Designing a nanobody against a DUF2071 domain-containing protein

A phenylalanine is the landmark of this site, a patch of strands and loops otherwise rich in small, polar and acidic residues. The target is a DUF2071 domain-containing protein from Candidatus Poseidoniales, or possibly one domain of it.

Target sequence: MSRFKIEQWSEICPFFISFFSTIKGEVVQDENQISFSSHPDSVDTSIQLFRDGTFGATMPLHGIESKVAEVHFQTELHCITFTGEKIQYTYRIPPQLIPHGGI

Starting nanobody: QVQLQESGGGLVQAGGSLRLSCAASGRTFSIKIMGWFRQAPGKEREFVAAIRLSDGSTYDADSVKGRFAISRDNAKNTVYLQMNSLKPEDTAVYYCAAMWLALSMGNSRRYIYWGQGTQVTVSS

The predicted pose of the binder on its target:
């Protein structure tokens, strides 16, 4: 179980990269943010997290922006839960993006 | 990665027009939004216009509504800013920018890629 406060940024970024490593899309990181975007020929989703907890995500039917204090990677469930003072949001990888290899 | 190259800046009289272009190259498939920002000397960078590449939806700053229009040519990975009825206060360096998140299109902080800028000077 990988649960981090946003201040643990140096720990969050490797988990973010690892979490998306098998998902069709791209990860970009710079000094203050890390982002993922799916390829446009598949289900369209993006997520962006800043070092200070500023956060945004888009799915085909919704978008959200907030500020979060905690990040919980649940790799086995293919989701990340973001928690702040007034929000709890679970970013779920669309099933179409999850590899299903030869079973 | 992604490179953005602006062109079309220059000197123009008040009331005139210019068309800026921004060509994207590299791994462009993840870009969702392209937009224009401008910065005059001694001022903060401000949002001008943005376009969602998937459907062509546009967003304009109030200061340029009715005068500027952003458009796209996805086959060329290029966006354009048509600038009409130019005023001296439009004088600035204009920057092309791109981001992966189709939210808060006026928030420069969310843009990942930036061009080098092109100077627009509007004389009275």
């Amino acid at each position: 179980m990988s649960r981090f406060k946003i201040e643990q940024w140096s720990e969050i970024c490797p988990f973010f990269i690892s979490f998306f490593s098998t998902i069709k899309g791209e990860v970009v990181q710079d000094e203050n943010q890390i982002s993922f975007s799916s390829h446009p020929d598949s289900v369209d989703t993006s997520i962006q997290l800043f070092r200070d907890g500023t956060f945004g995500a888009t799915m085909p039917l919704h978008g959200i922006e907030s500020k979060v204090a905690e990040v919980h990677f649940q790799t086995e469930l293919h989701c990340i839960t973001f928690t702040g003072e007034k929000i709890q949001y679970t970013y779920r990888i669309p099933p179409q993006l999850i590899p299903h290899g030869g079973i | 990665q992604v490179q953005l190259q602006e062109s079309g800046g220059g000197l123009v009289q008040a009331g005139g027009s210019l068309r800026l272009s921004c060509a994207a190259s590299g791994r462009t498939f993840s870009i969702k939004i392209m937009g224009w920002f401008r910065q005059a000397p001694g001022k903060e960078r401000e949002f001008v216009a943005a376009i969602r590449l998937s459907d062509g939806s546009t967003y304009d700053a109030d200061s340029v509504k009715g005068r500027f229009a952003i458009s796209r040519d996805n086959a060329k990975n290029t966006v354009y800013l048509q600038m009409n009825s130019l005023k001296p206060e439009d004088t600035a360096v204009y920057y092309c920018a791109a981001m992966w998140l189709a939210l808060s299109m006026g928030n420069s902080r969310r843009y990942i890629y930036w061009g080098q800028g092109t100077q627009v000077t509007v004389s009275s």

All structures and binding effects here are computed predictions, and none has been measured. Numbering runs sequentially along each chain, without an antibody scheme. The binder meets the target through two loops, CDR1 (including positions 27 to 32) and CDR3 (including 100 to 113). Every swap is in the binder, and each trial is compared with the parent, the best design so far.

1. Problem: The S30T/W100R variant is predicted to bind better than the parent. Agree or disagree? Solution: Agree, and it becomes the parent. In CDR3, Trp100 lies across the target strands bearing Glu26 and Ser37. Arg100 keeps much of that footprint while adding a salt bridge to target Glu26 and hydrogen bonds to Ser35 and the Glu26 backbone. In CDR1, Thr30 keeps serine's backbone bond to target Ser37 and also bonds to Glu26. This acidic, hydroxyl-rich patch seems to suit hydrogen-bond donors, though neither swap can be credited alone.

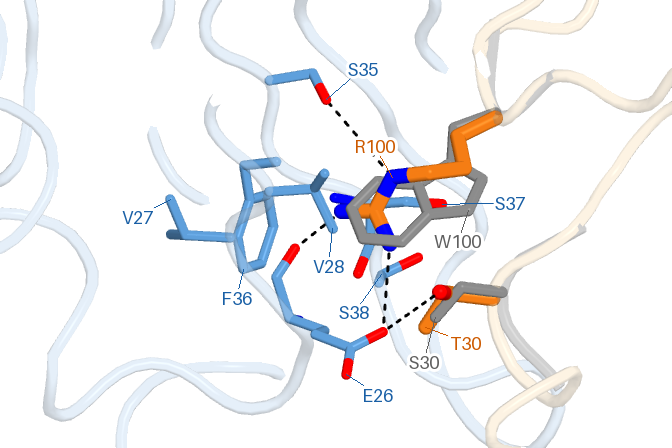
S30T/W100R near target Glu26, Ser35 and Ser37, with old side chains gray, new ones orange and target residues blue. These views use one predicted model apiece and draw its polar contacts as dashes; some don't hold up in repeat predictions, and the text doesn't count them.

2. Problem: Does R109G/I112N strengthen the modelled hold on the target? Solution: No, predicted binding gets far weaker, and the parent stays. The variant has no reliable placement, so only the old CDR3 contacts offer clues. Arg109 rests against target Phe50, pairs with Asp52 and bonds to Thr54, which glycine has no side chain to do. Asparagine also puts a polar group where Ile112 meets target Val28 and Gln33.

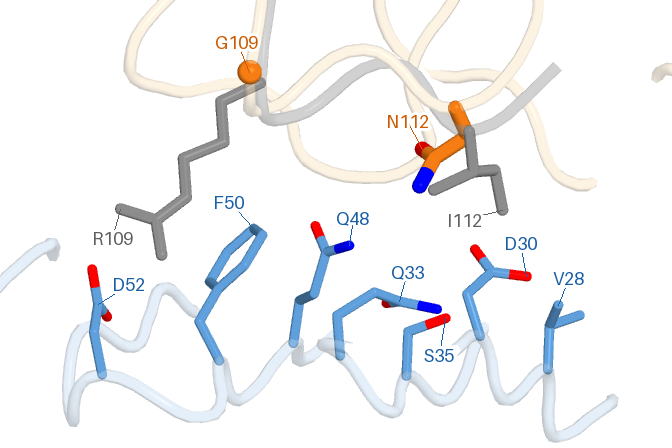
R109G/I112N near target Val28, Gln33, Phe50 and Asp52.

3. Problem: Does L101R/L103I make a weaker predicted binder? Solution: Yes, much weaker, so both swaps are dropped. The complex cannot be modelled with confidence. In the parent, Leu101 covers target Ser46, Gly56, Ala57 and Thr58, while Leu103 touches Thr58 and Glu65. A long, charged arginine may fit that small-residue surface poorly, but the isoleucine could contribute too.

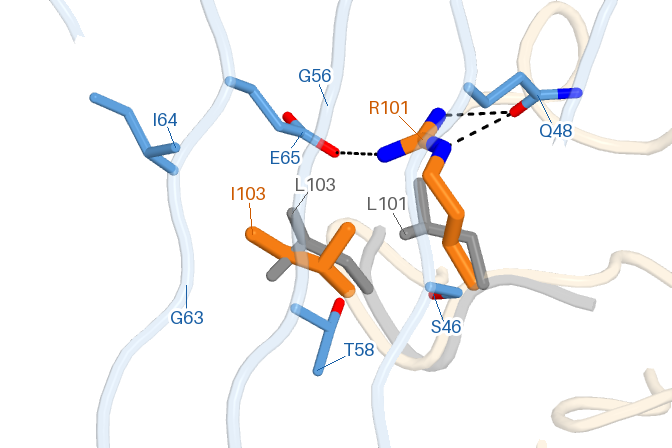
L101R/L103I near target Ser46, Gly56, Thr58 and Glu65.

4. Problem: What happens to predicted binding with K32N/R100I? Solution: It deteriorates sharply, and the parent stands. Lys32 in CDR1 forms a salt bridge with target Asp44 and bonds to the Ser38 backbone, whereas the shorter, neutral asparagine finds no lasting partner. Ile100 touches target Val28 and Ser35 but gives up arginine's polar network. Losing charge pairs in both loops plausibly explains the drop.

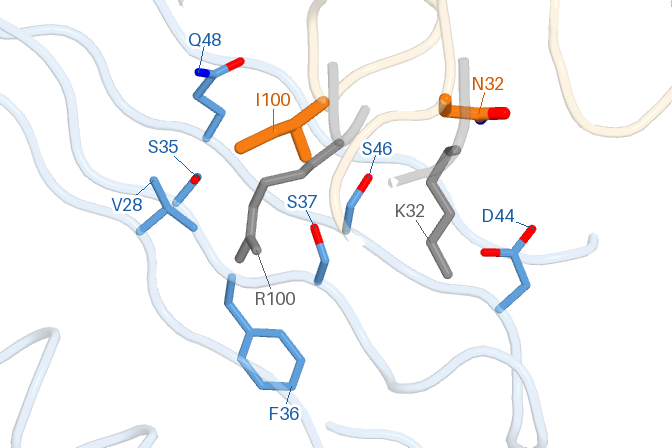
K32N/R100I near target Val28, Ser35, Ser37 and Asp44.

5. Problem: Would R100N/Y113I likely compromise the hold? Solution: Yes, the predicted hold loosens, and neither swap is kept. Asn100 still bonds to target Ser35 and Ser37 but no longer reaches Glu26, which also loses its salt bridge to binder Arg27. Ile113 forfeits only tyrosine's faint brush with target Val28. Polarity without length or charge therefore looks insufficient at 100.

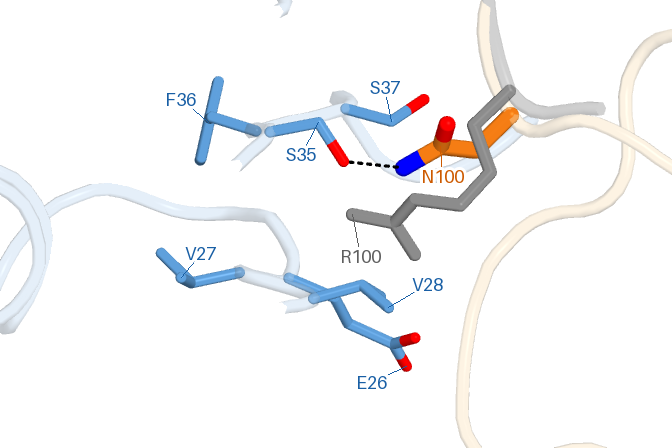
R100N near target Glu26, Ser35 and Ser37.

6. Problem: State how K32N/R110T alters the computed interaction. Solution: It is greatly diminished, leaving the parent in place. No trustworthy pose emerges. Arg110 in CDR3 ordinarily touches target Phe50, bonds to Gln48 and the Phe55 backbone, and pairs with Glu65. Threonine is probably too short to span these, and asparagine again removes the charge facing target Asp44.

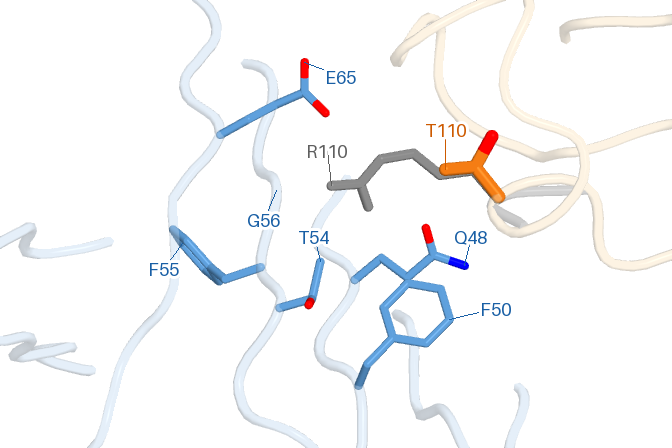
R110T, laid onto the parent's pose, near target Gln48, Phe50 and Glu65.

7. Problem: T30S/R110Y is a better predicted binder than the parent. Agree or disagree? Solution: Disagree; it is predicted to bind worse and is set aside. Tyr110 keeps contact with target Phe50 and hydrogen-bonds to Glu65, but loses the salt bridge and the bonds to Gln48 and Phe55. Ser30 only grazes target Glu26 and Ser37, suggesting that threonine's methyl group helps seat CDR1. Either change could be responsible.

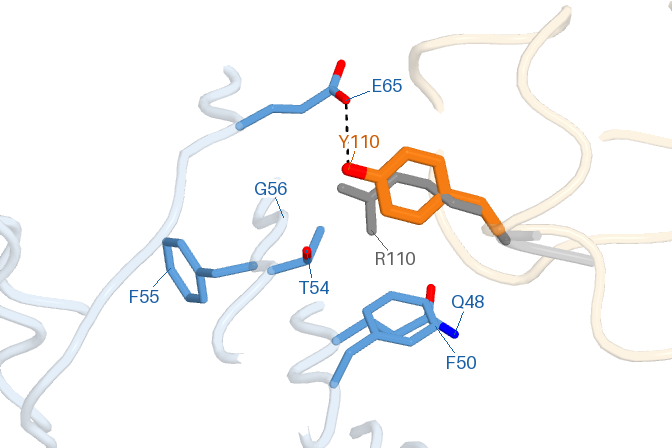
R110Y near target Gln48, Phe50, Phe55 and Glu65.

8. Problem: Is K32R/L103I expected to strengthen the hold? Solution: No, predicted binding gets weaker, so the parent remains. Arg32 preserves lysine's links to target Asp44 and Ser38, and Ile103 keeps Thr58 and Glu65 while adding Gly63. Binder Thr30 loses its backbone bond to target Ser37, but Arg100 gains a bond there. The contacts do not readily explain the result.

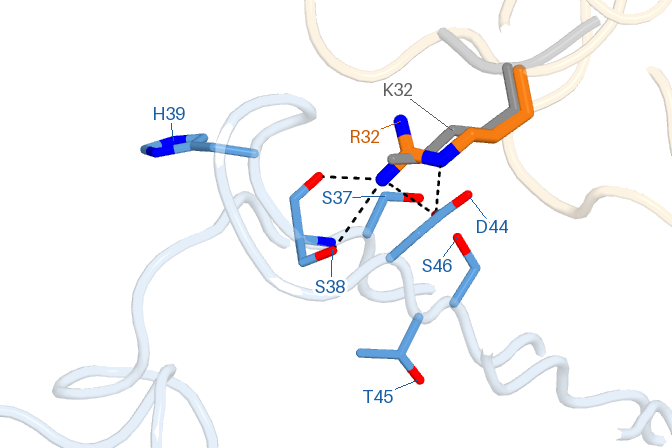
K32R near target Ser38, Asp44 and Thr45.

9. Problem: Does F29Y/L101F/Y113W weaken predicted binding? Solution: Yes, and the swaps are discarded. Tyr29 gains a hydrogen bond to target Glu26 but leaves Pro40, while Trp113 settles against Val28. Phe101 trades target Ser46 for Glu65, and neighbouring binder Arg100 loses its bonds to Ser35 and Ser46. The bulkier side chains may nudge CDR3 out of position.

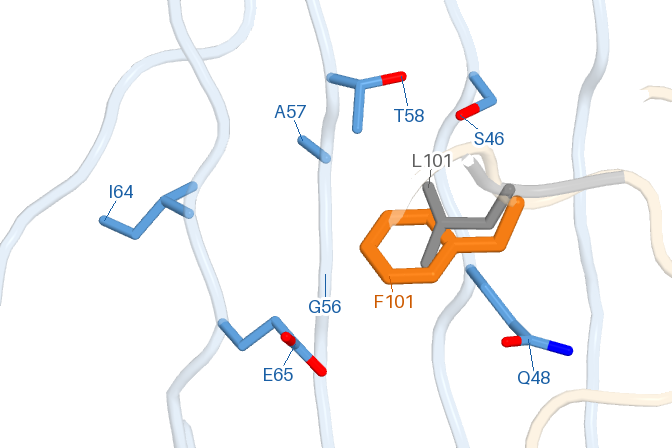
L101F near target Ser46, Gly56, Thr58 and Glu65.

10. Problem: What happens to modelled binding with L101F/R110Q? Solution: It deteriorates badly, and the parent is retained. This time Phe101 keeps all of leucine's partners and adds target Gln48. Gln110, however, holds only target Phe50, with arginine's hydrogen bonds and salt bridge gone. That points toward position 110, although the swaps are not tested apart.

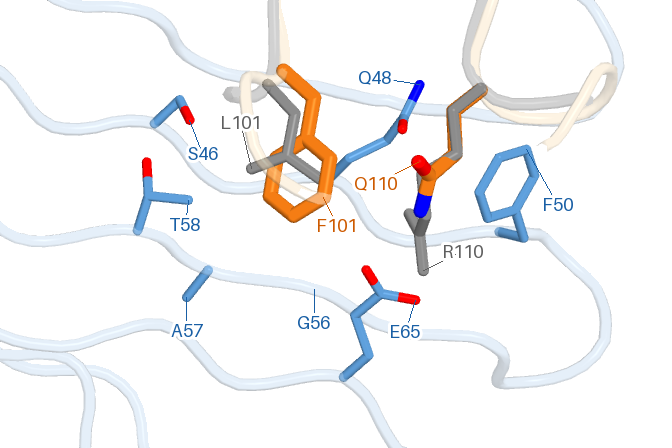
L101F/R110Q near target Gln48, Phe50, Gly56 and Glu65.

11. Problem: Would K32N/R100F likely compromise the hold? Solution: Yes, severely in the prediction, so the parent carries on. The binder's position is too uncertain to read contacts from. Chemically, asparagine cannot replace the salt bridge to target Asp44, and a phenyl ring offers neither charge for Glu26 nor a donor for Ser35.

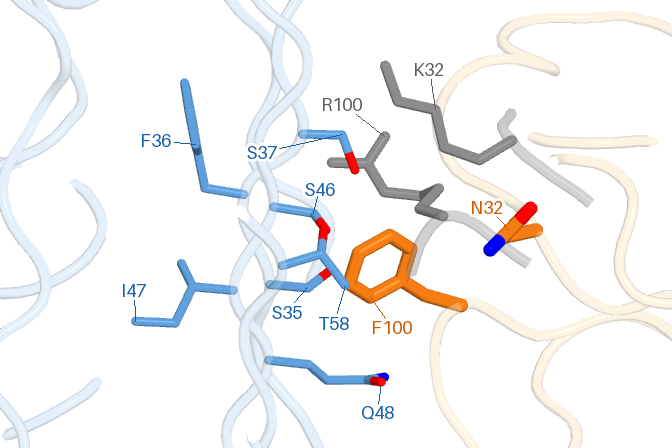
K32N/R100F near target Ser35, Ser37 and Ser46.

12. Problem: State how R27L/T30I alters the predicted interaction. Solution: It is strongly diminished, and both CDR1 swaps are rejected. Leu27 merely touches target Glu26 where arginine forms a salt bridge. Ile30 stays against target Ser37 but lacks the hydroxyl that bonds to Glu26. Binder Arg100 loses its salt bridge there too, so hydrophobic neighbours appear to leave this carboxylate poorly partnered.

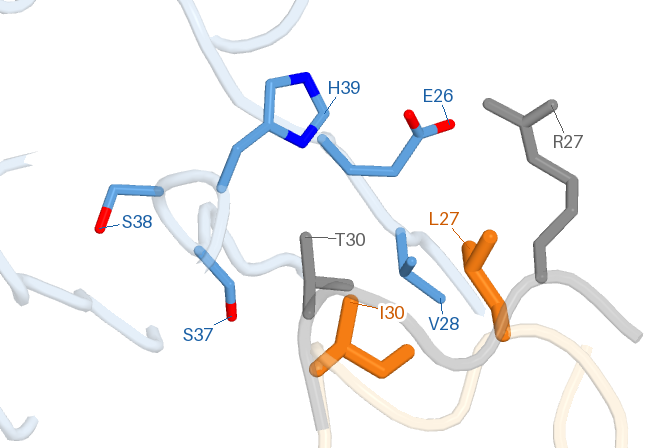
R27L/T30I near target Glu26, Ser37 and His39.

13. Problem: R100K/R110K is predicted to outbind the parent. Agree or disagree? Solution: Disagree; its predicted binding is far worse, and the parent is unchanged. Both positive charges survive, yet no dependable complex results. Arginine's broad, flat tip can bond in several directions, as it does around target Glu26 and Glu65. Charge alone is apparently not enough at one or both positions.

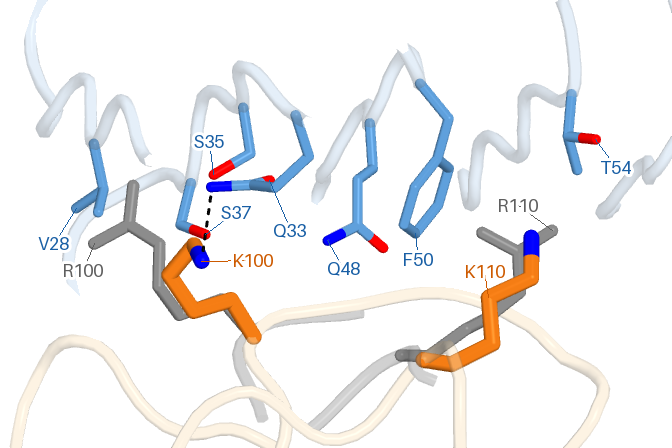
R100K/R110K near target Ser35, Ser37, Gln48 and Phe50.

14. Problem: Does A102Y/L103V strengthen the computed hold? Solution: No, predicted binding gets much weaker, and the variant is abandoned. Its docking is uncertain. Ala102 only skims target Thr58, so tyrosine may lack room at this point in CDR3, while valine shortens the side chain that reaches Thr58 and Glu65. Both explanations remain conjecture.

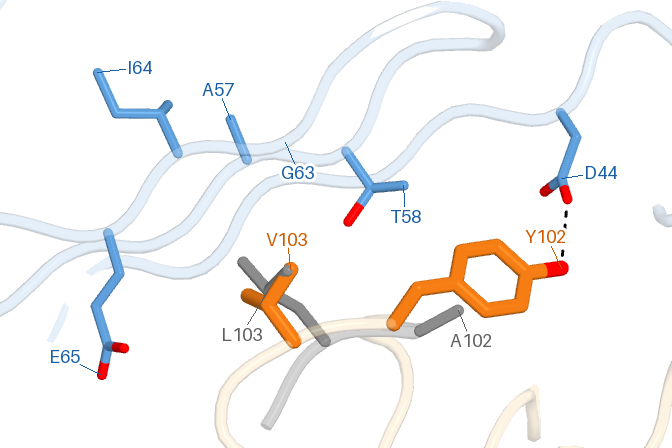
A102Y/L103V near target Thr58, Ile64 and Glu65.

15. Problem: Does F29L/L101I/R110W make a weaker predicted binder? Solution: No, a stronger one, which becomes the parent. Trp110 gives up arginine's polar bonds but spreads over target Gln48, Phe50, Thr54, Phe55, Gly56 and Glu65. Ile101 keeps leucine's partners and adds target Ile47 and Gln48, while Leu29 retains His39 and Pro40 but leaves Glu26. Broad coverage by the indole, wider than tyrosine manages, may repay the lost salt bridge, though the gain belongs to the swaps together.

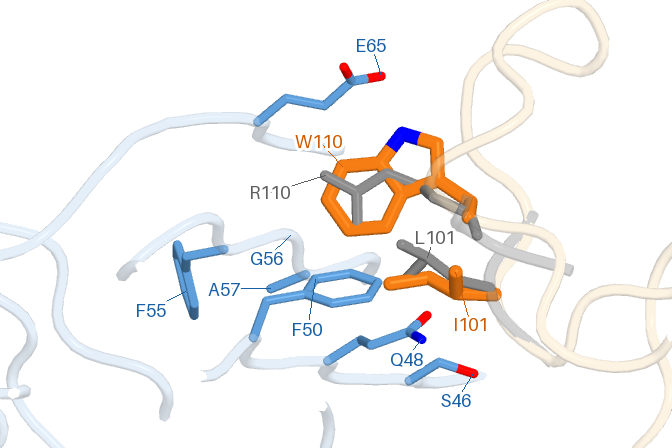
L101I/R110W near target Ser46, Gln48, Phe50, Gly56 and Glu65.

16. Problem: What happens to predicted binding with L29F/R109E? Solution: It falls steeply, so the new parent stands. Phe29 regains its earlier contact with target Glu26. Glu109 scarcely reaches target Phe50 and Thr54, losing arginine's close fit and hydrogen bond. Placing a negative charge near target Asp52 is the likelier cause, since earlier parents accommodate Phe29.

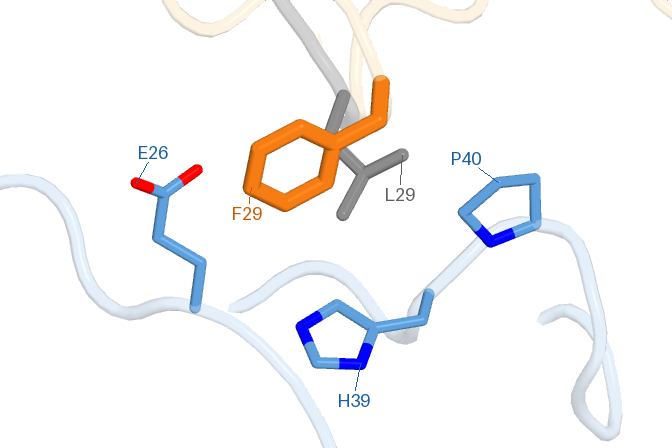
L29F near target Glu26, His39 and Pro40.

17. Problem: Would K32P/I112F likely compromise the hold? Solution: Yes, the predicted loss is large, and neither swap survives. Phe112 keeps target Gln33 and adds Val28, but Pro32 abandons Asp44 and Ser38. Binder Leu29 also slips off target His39 and Pro40, and Thr30 loses its bond to Glu26. Proline, uncharged and rigid, may be unseating much of CDR1.

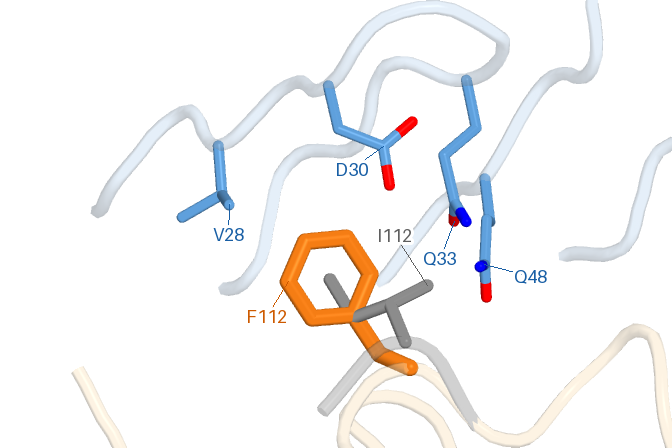
I112F near target Val28, Asp30 and Gln33.

18. Problem: State how L29P/L103N alters the modelled interaction. Solution: It is diminished, and the parent stays. Asn103 replaces some of leucine's nonpolar contact with hydrogen bonds to target Thr58 and the backbones of Ala57 and Ile64. However, binder Ile101 loses target Gln48 and Thr58, and Pro29 hardly meets His39 and Pro40. The new bonds seemingly fail to offset the looser fit.

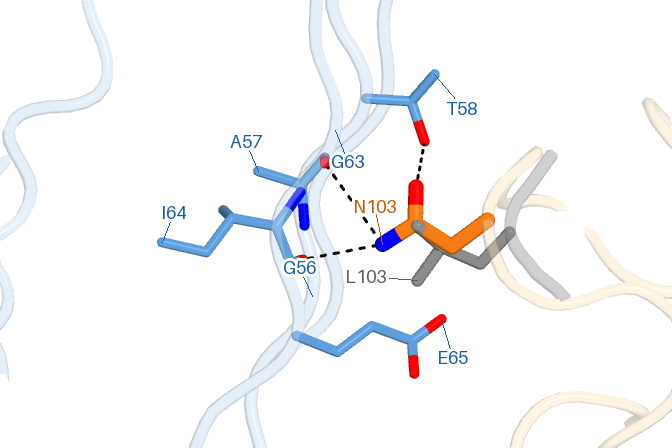
L103N near target Ala57, Thr58, Ile64 and Glu65.

19. Problem: K32R/L103I is a better predicted binder than the present parent. Agree or disagree? Solution: Agree, and both swaps are kept. Arg32 retains the links to target Asp44 and the Ser38 backbone, adding bonds to the Ser38 side chain and Thr45 backbone. Ile103 touches leucine's old patch only lightly, while binder Trp110 gains a hydrogen bond to target Glu65. The same pair loses in trial 8, so its value appears to depend on the changes at 29, 101 and 110.

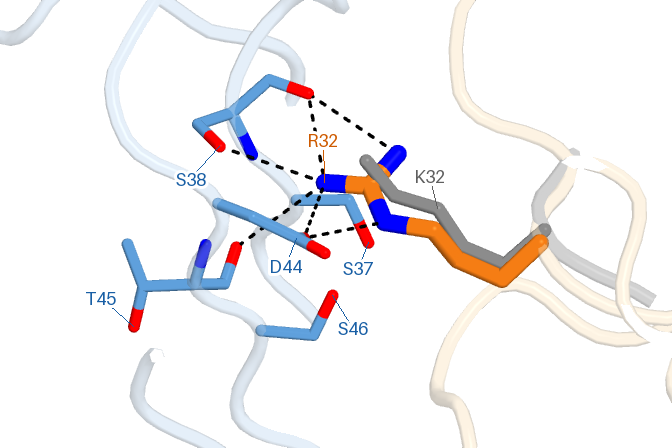
K32R near target Ser38, Asp44 and Thr45.

The best design overall comes from trial 19 and carries F29L/S30T/K32R/W100R/L101I/L103I/R110W. It is predicted to bind far better than the starting nanobody, with a confidently modelled interface.

Final sequence: QVQLQESGGGLVQAGGSLRLSCAASGRTLTIRIMGWFRQAPGKEREFVAAIRLSDGSTYDADSVKGRFAISRDNAKNTVYLQMNSLKPEDTAVYYCAAMRIAISMGNSRWYIYWGQGTQVTVSS

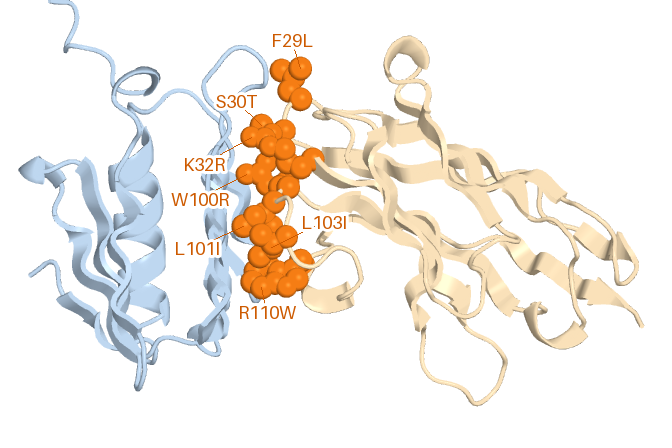
The whole final complex, with the target pale blue, the binder pale orange and side chains that differ from the start as orange spheres.

The predictions favor a binder that meets this target's acidic residues with long, hydrogen-bonding side chains. Binder Arg27, Thr30 and Arg100 converge on target Glu26, with Arg100 also bonding along Ser35, Ser37 and Ser46. Position 32 needs a positive charge for target Asp44, preferably arginine in the final setting, and Arg109 serves target Phe50, Asp52 and Thr54.

Alongside these, the models favor close coverage of the strands: an aliphatic residue such as isoleucine at binder 101, over target Ser46 to Gln48 and Gly56 to Thr58, and tryptophan at 110, spanning Phe50 to Glu65. Binder Leu29, Ser104 and Ile112 add smaller contacts with target Pro40, Glu65 and Gln33, respectively.

The predictions disfavor neutral residues at 32, replacing Arg100, glycine or an acid at 109, side chains smaller than arginine at 110, proline in CDR1 and hydrophobic substitutes at 27 and 30. Because every trial combines swaps, these preferences are inferences, and a pair that loses on one parent can win on another.